Designing a nanobody against a cyanobacterial DUF5666 domain-containing protein

Target, the DUF5666 domain-containing protein from Cyanobacteriota: MRLNPTRFLFLGVVILASIPAFAQNQGNSFSGRVQRVWEDGFRLNTSGRSITVDTYDICGDNTTRHISAGDQVTVIGEFDGGEFDASSVTKANGTNVCQ

Starting nanobody, numbered sequentially along the chain: QVQLQESGGGLVQAGGSLRLSCAASGSVTSSNTMGWYRQAPGKQREFVAISNGANIYYAGSVKGRFTISRDNAKNTVYLQMNSLEPEDTAVYYCNVLTPSNNYWGQGTQVTVSA

Here is the predicted structure of the unmutated complex.
Amino acid sequence: MRLNPTRFLFLGVVILASIPAFAQNQGNSFSGRVQRVWEDGFRLNTSGRSITVDTYDICGDNTTRHISAGDQVTVIGEFDGGEFDASSVTKANGTNVCQ
Amino acid sequence: QVQLQESGGGLVQAGGSLRLSCAASGSVTSSNTMGWYRQAPGKQREFVAISNGANIYYAGSVKGRFTISRDNAKNTVYLQMNSLEPEDTAVYYCNVLTPSNNYWGQGTQVTVSA
Repeated sequence: MRLNPTRFLFLGVVILASIPAFAQNQGNSFSGRVQRVWEDGFRLNTSGRSITVDTYDICGDNTTRHISAGDQVTVIGEFDGGEFDASSVTKANGTNVCQ
Repeated sequence: QVQLQESGGGLVQAGGSLRLSCAASGSVTSSNTMGWYRQAPGKQREFVAISNGANIYYAGSVKGRFTISRDNAKNTVYLQMNSLEPEDTAVYYCNVLTPSNNYWGQGTQVTVSA
């Protein structure tokens, strides 16, 4: 018996906990001040950078009826093609935009 | 003006728990959105949880493990972090969003060792 049983003990540790579906949504929110608004999106200043937020899924073409430049908002969503596709926009007073 | 002071960070082994607190002073009401964000080394700041009184939202990666709660009498928001994983290692920032400004705390370090 030259094989050390302990050199195979790592086989029992190979199975990592499965990545829960929720881990795939990391980094999905920004807070900041709205700069420019157009029919299906707005530009958001957040923590020293700006991002383009696509609001079509929640507001359609009516974003300008609900969001104005200067508004403080929190957006929830995910990046697609260099834009942040919002699934939720909340104003600082707690109001959900377009939902 | 609003000032934020986070506390409760530290070193914990995987599977452990921590409770973060953020005390807000100044002009804060129960309708202001308060929340937690985090930033790991070399990564961008990311959302963890928010509460605006009636609505609570979690990042998918922490839902079911983390619980945000709020004590409006003390203007304090809490983050109960259970089942901590090494990937939760970050500086955790308190955030208060008001109509006039977006306020951030200085952060508290959370380190989760394997």

All structures and binding effects described here are computed predictions, not measurements.

Problem. The template, meaning the best design so far, is initially the starting nanobody. What does N to Y at position 102, in CDR3, do to it?

Solution. The mutant is expected to be a weaker binder. N102 hydrogen-bonds to the backbone of target S31, whereas the tyrosine mutant has no reliable pose. A bulky ring probably cannot stand in for the small amide.

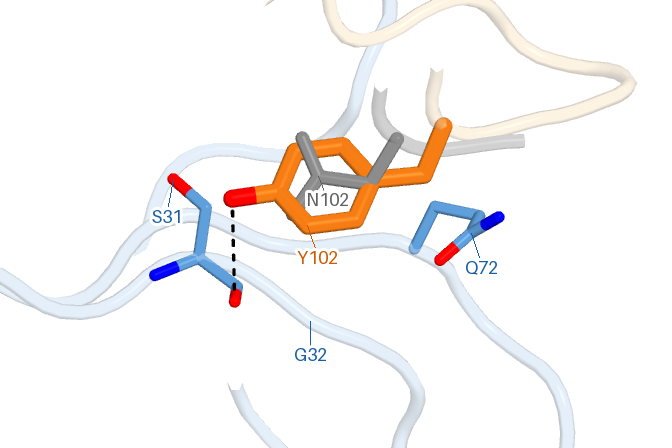
N to Y at position 102 near target S31, G32 and Q72, with the old side chain gray, the new one orange and target residues blue. Dashes in these pictures mark polar contacts in a single prediction; the description keeps to bonds found in a majority of the models.

Problem. What follows from T to V at position 33, in CDR1?

Solution. The predicted effect is neutral, and the template stays. T33 only grazes target A92, while valine rests against target T74 and T90. Binder I50 and L97 also gain contacts with target I76 and T74, respectively, yet the added packing brings no predicted benefit.

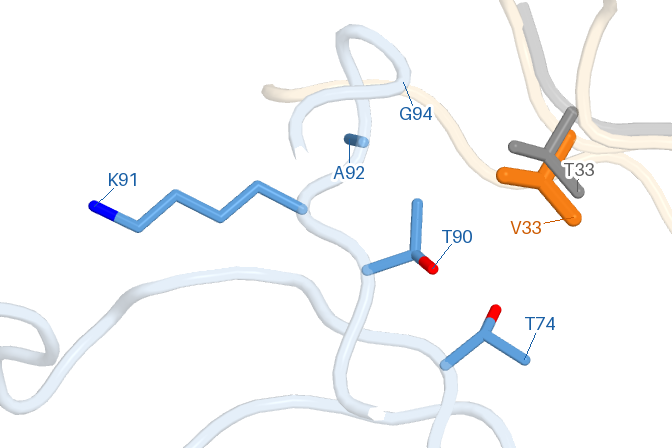
T to V at position 33, with target T74, T90, K91, A92 and G94.

Problem. How does N to D at position 95, in CDR3, fare?

Solution. It is predicted to destabilize the complex. N95 has only slight contact with target S31, but with aspartate the binder cannot be placed reliably. The shapes are similar, so the new charge or the lost hydrogen-bond donor may be responsible.

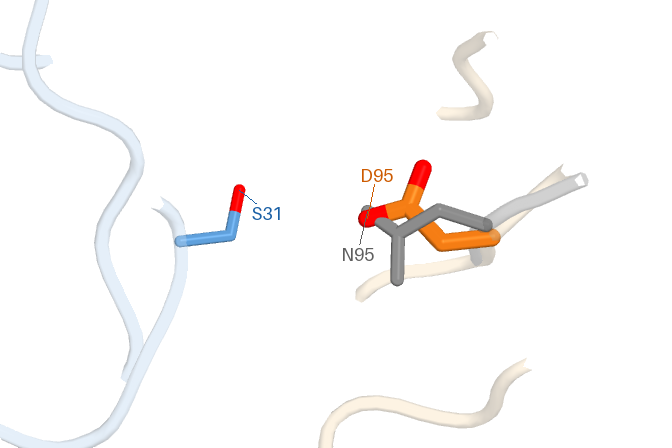
N to D at position 95, overlaid on the template's pose beside target S31.

Problem. What happens with Y to V at position 57, in CDR2, plus L to F at position 97, in CDR3?

Solution. The predicted effect is negative. In the template, Y57 lies against target I76, and L97 against target Q72, V73 and A92. The mutant's pose is uncertain. Valine may be too short or phenylalanine too bulky, but the pair cannot be separated.

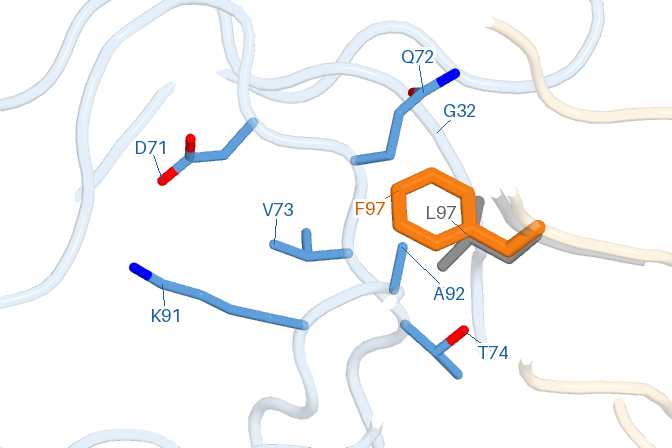
L to F at position 97, overlaid on the template's pose, with target G32, D71, Q72, V73, T74, K91 and A92.

Problem. What about N to R at position 95?

Solution. This mutant is expected to bind more weakly. In place of asparagine's light touch on target S31, arginine yields no dependable pose. Since both charges fare poorly, the site may prefer a neutral side chain.

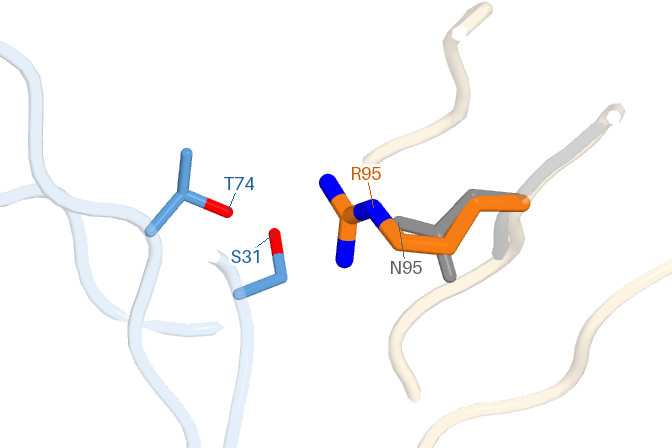
N to R at position 95, overlaid on the template's pose, with target S31 and T74.

Problem. How does Y to M at position 57 perform alongside N to S at position 102?

Solution. The pair is predicted to destabilize the complex, and the pose becomes uncertain. Methionine lacks the flat ring that meets target I76, and serine may not reach the backbone of target S31. Either could account for the result.

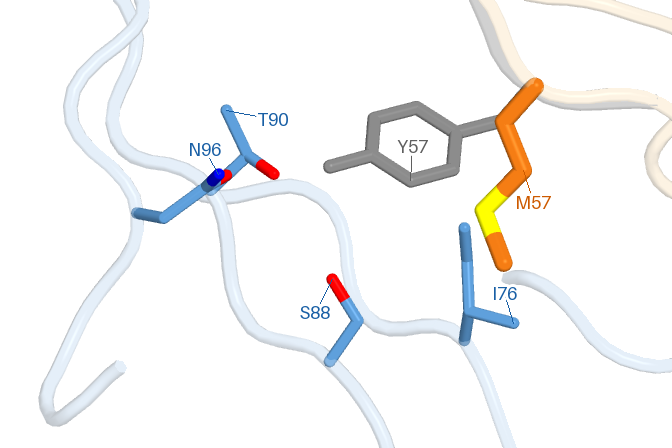
Y to M at position 57, overlaid on the template's pose, with target I76, S88, T90 and N96.

Problem. What does T to A at position 98, in CDR3, change?

Solution. Predicted binding is about the same, so the replacement is not kept. Both side chains merely brush target Q72 and A92. Binder Y37 and N95 gain hydrogen bonds to target S29 and S31, respectively, and I50 meets target I76, while the binder's S100 backbone loses its bond to target R33.

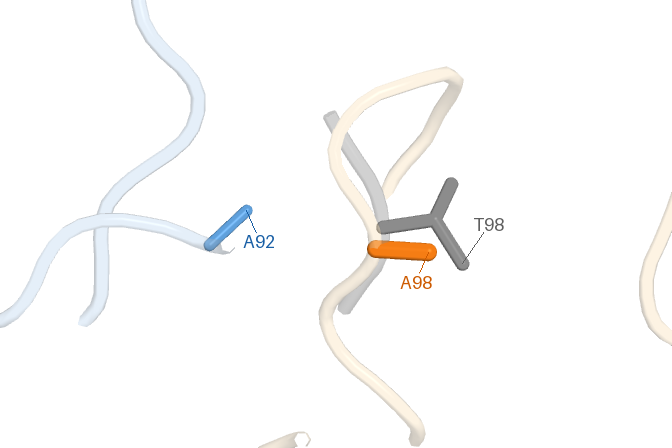
T to A at position 98, beside target A92.

Problem. What results from Y to H at position 57 with L to Q at position 97?

Solution. A weaker binder is expected. No trustworthy pose replaces the template's contacts with target I76, Q72, V73 and A92. Both replacements put more polar groups at packing sites, which may be costly, though neither is tested alone.

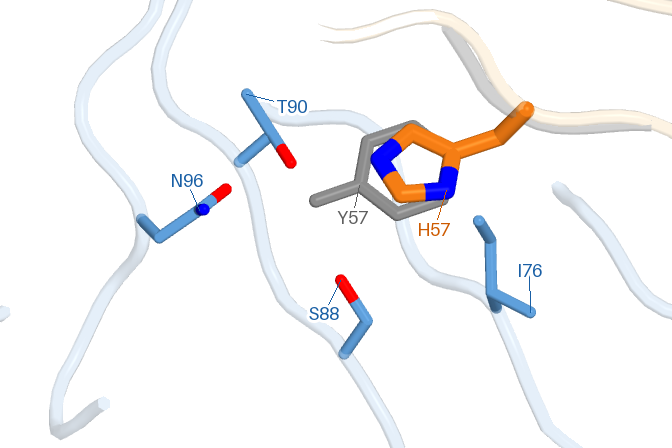
Y to H at position 57, overlaid on the template's pose, with target I76, S88, T90 and N96.

Problem. How do Y to N at position 57 and N to I at position 102 fare together?

Solution. The predicted effect is negative, with no well-defined pose. Asparagine offers target I76 little nonpolar surface, and isoleucine's side chain cannot hydrogen-bond to target S31. Their separate costs are unknown.

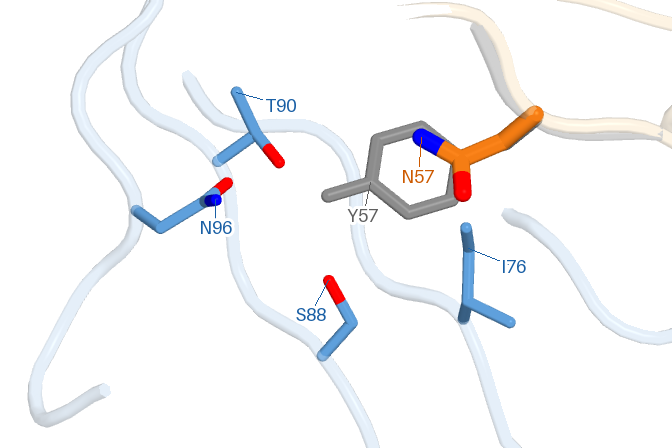
Y to N at position 57, overlaid on the template's pose, with target I76, S88, T90 and N96.

Problem. What comes of S to L at position 31, in CDR1, with N to G at position 101, in CDR3?

Solution. The mutant is expected to be a stronger binder and becomes the template. Leucine, like serine, only skims target A92, N93 and G94. Glycine keeps asparagine's faint contact with target Q72 but not with R33. The pose shifts, bringing binder I50 against target I76 and breaking the bond from binder S100 to target R33. The repositioning may matter more than either side chain's own contacts.

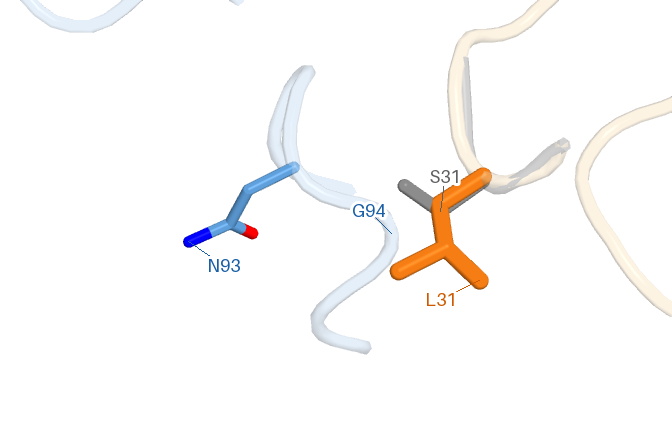
S to L at position 31, with the old binder overlaid on the new pose beside target N93 and G94.

Problem. What is the effect of P to A at position 99, in CDR3?

Solution. It is predicted to stabilize the complex, and the mutant becomes the template. Proline sits against target A92, whereas alanine only grazes Q72 and A92. The contacts do not explain the gain; perhaps removing the ring lets the loop relax.

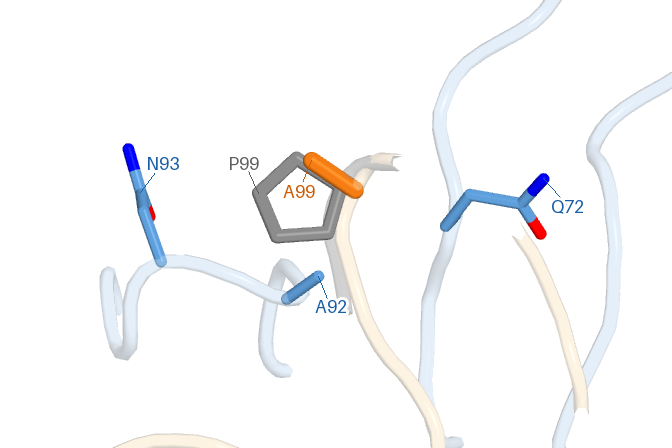
P to A at position 99, with target Q72, A92 and N93.

Problem. What does I to V at position 56, in CDR2, do together with L to Y at position 97?

Solution. The mutant is expected to be a much weaker binder. In the template, I56 shares a backbone hydrogen bond with target N25, and L97 nestles among target S31, Q72, V73, T74 and A92. The mutant has no reliable pose. Valine could keep a backbone bond, so crowding by tyrosine is the likelier cause, although it is not isolated.

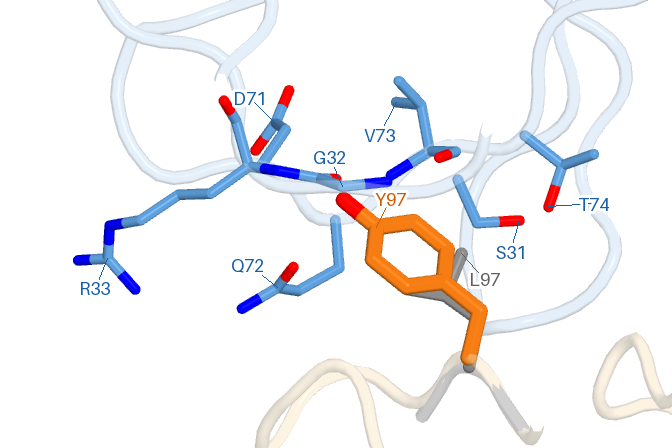
L to Y at position 97, overlaid on the template's pose, with target S31, G32, R33, D71, Q72, V73 and T74.

Problem. How does A to Q at position 54, in CDR2, compare with the template?

Solution. The predicted effect is negligible, and the template stands. Alanine has no consistent target contact, while glutamine hydrogen-bonds to target N96. That bond may simply replace one to water.

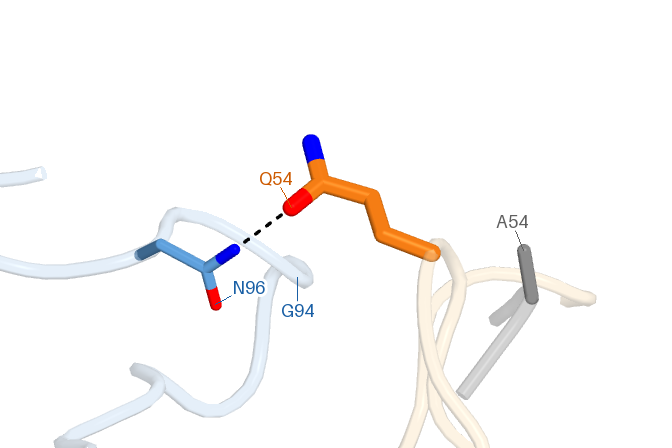
A to Q at position 54, with target G94 and N96.

Problem. What happens with T to P at position 33 plus I to E at position 56?

Solution. The predicted effect is positive, and both enter the template. T33, which in the outgoing template hydrogen-bonds to target T74, gives way to a proline resting on T74 and A92. E56 retains a backbone bond to target N25, and the backbones of binder framework residues G64 and F66 gain bonds to target Q24. Proline may stiffen CDR1, but neither replacement can be credited alone.

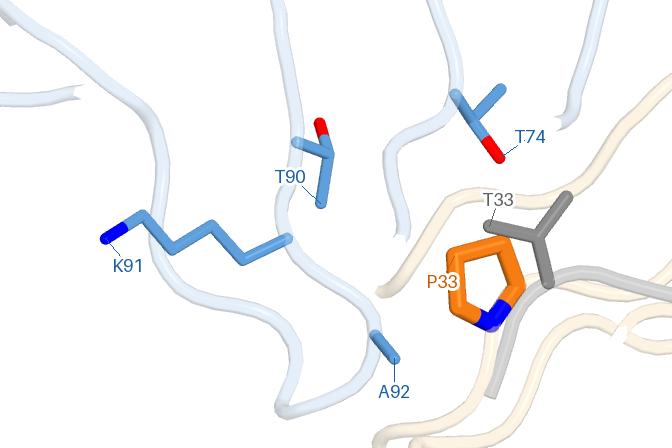
T to P at position 33, with target T74, T90, K91 and A92.

Problem. What does A to P at position 59, in CDR2, do?

Solution. It is predicted to destabilize the complex severely. Alanine lightly touches target Q26 and G27, and proline only G27. Binder E56 and Y57 lose their contacts with target N25, and P33 leaves target T74. New contacts from binder Y37, I50 and N52, to target S29, I76 and N96 respectively, do not compensate. Proline plausibly distorts the backbone that pairs with the target.

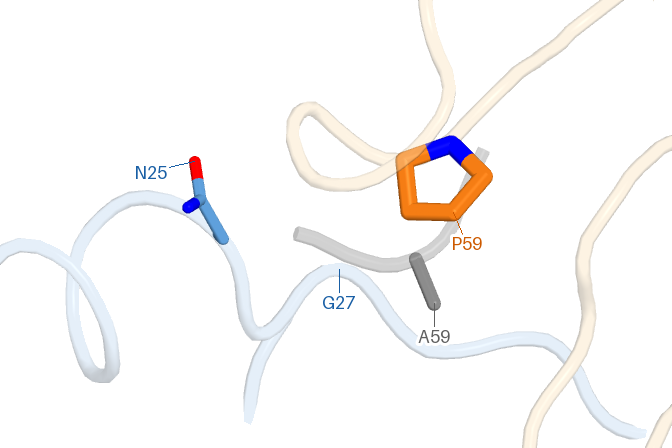
A to P at position 59, with target N25 and G27.

Problem. How does Y to E at position 57 fare?

Solution. A far weaker binder is expected. Tyrosine lies against target N25 and I76, and with glutamate the pose is no longer dependable. This single replacement suggests that the ring matters, consistent with the paired V, M, H and N replacements.

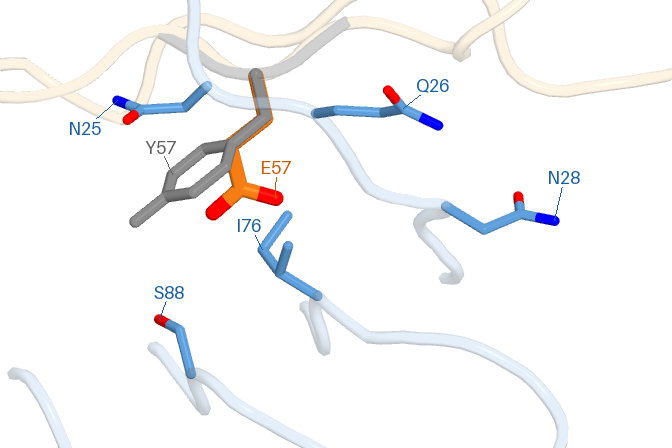
Y to E at position 57, overlaid on the template's pose, with target N25, Q26, N28, I76 and S88.

The best design carries L31, P33, E56, A99 and G101. It is expected to be a much stronger binder than the starting nanobody, though its modelled interface is only moderately certain.

Final sequence: QVQLQESGGGLVQAGGSLRLSCAASGSVTSLNPMGWYRQAPGKQREFVAISNGANEYYAGSVKGRFTISRDNAKNTVYLQMNSLEPEDTAVYYCNVLTASGNYWGQGTQVTVSA

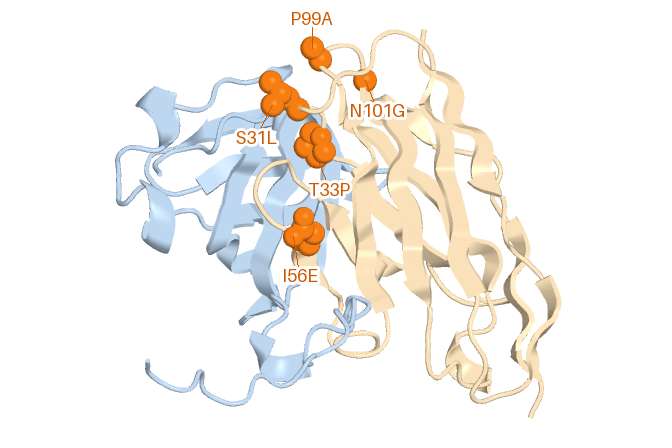
The final complex, with the target pale blue, the binder pale orange and side chains that differ from the start as orange spheres.

For this target, the predictions favor an aromatic residue at binder position 57 against target N25 and I76, a leucine-sized nonpolar residue at 97 against target S31, Q72 to T74 and A92, and a small amide at 102 for the backbone of target S31. The case for 97 rests on paired replacements. They also favor an undistorted CDR2, where E56 and Y58 make backbone bonds to target N25, and Y58 to G27. Binder K63, G64 and F66 hold target Q24, and F47 covers target G27 to S29. Binder L31, N32, P33 and N52 engage target N93, A92, T74 and T90, respectively.

In CDR3, the predictions favor alanine over proline at 99, and glycine at 101 when paired with L31. They disfavor charge at 95, glutamate at 57, proline at 59, tyrosine at 102 and probably rings or polar groups at 97. An extra contact alone, as with V33 or Q54, need not improve predicted binding.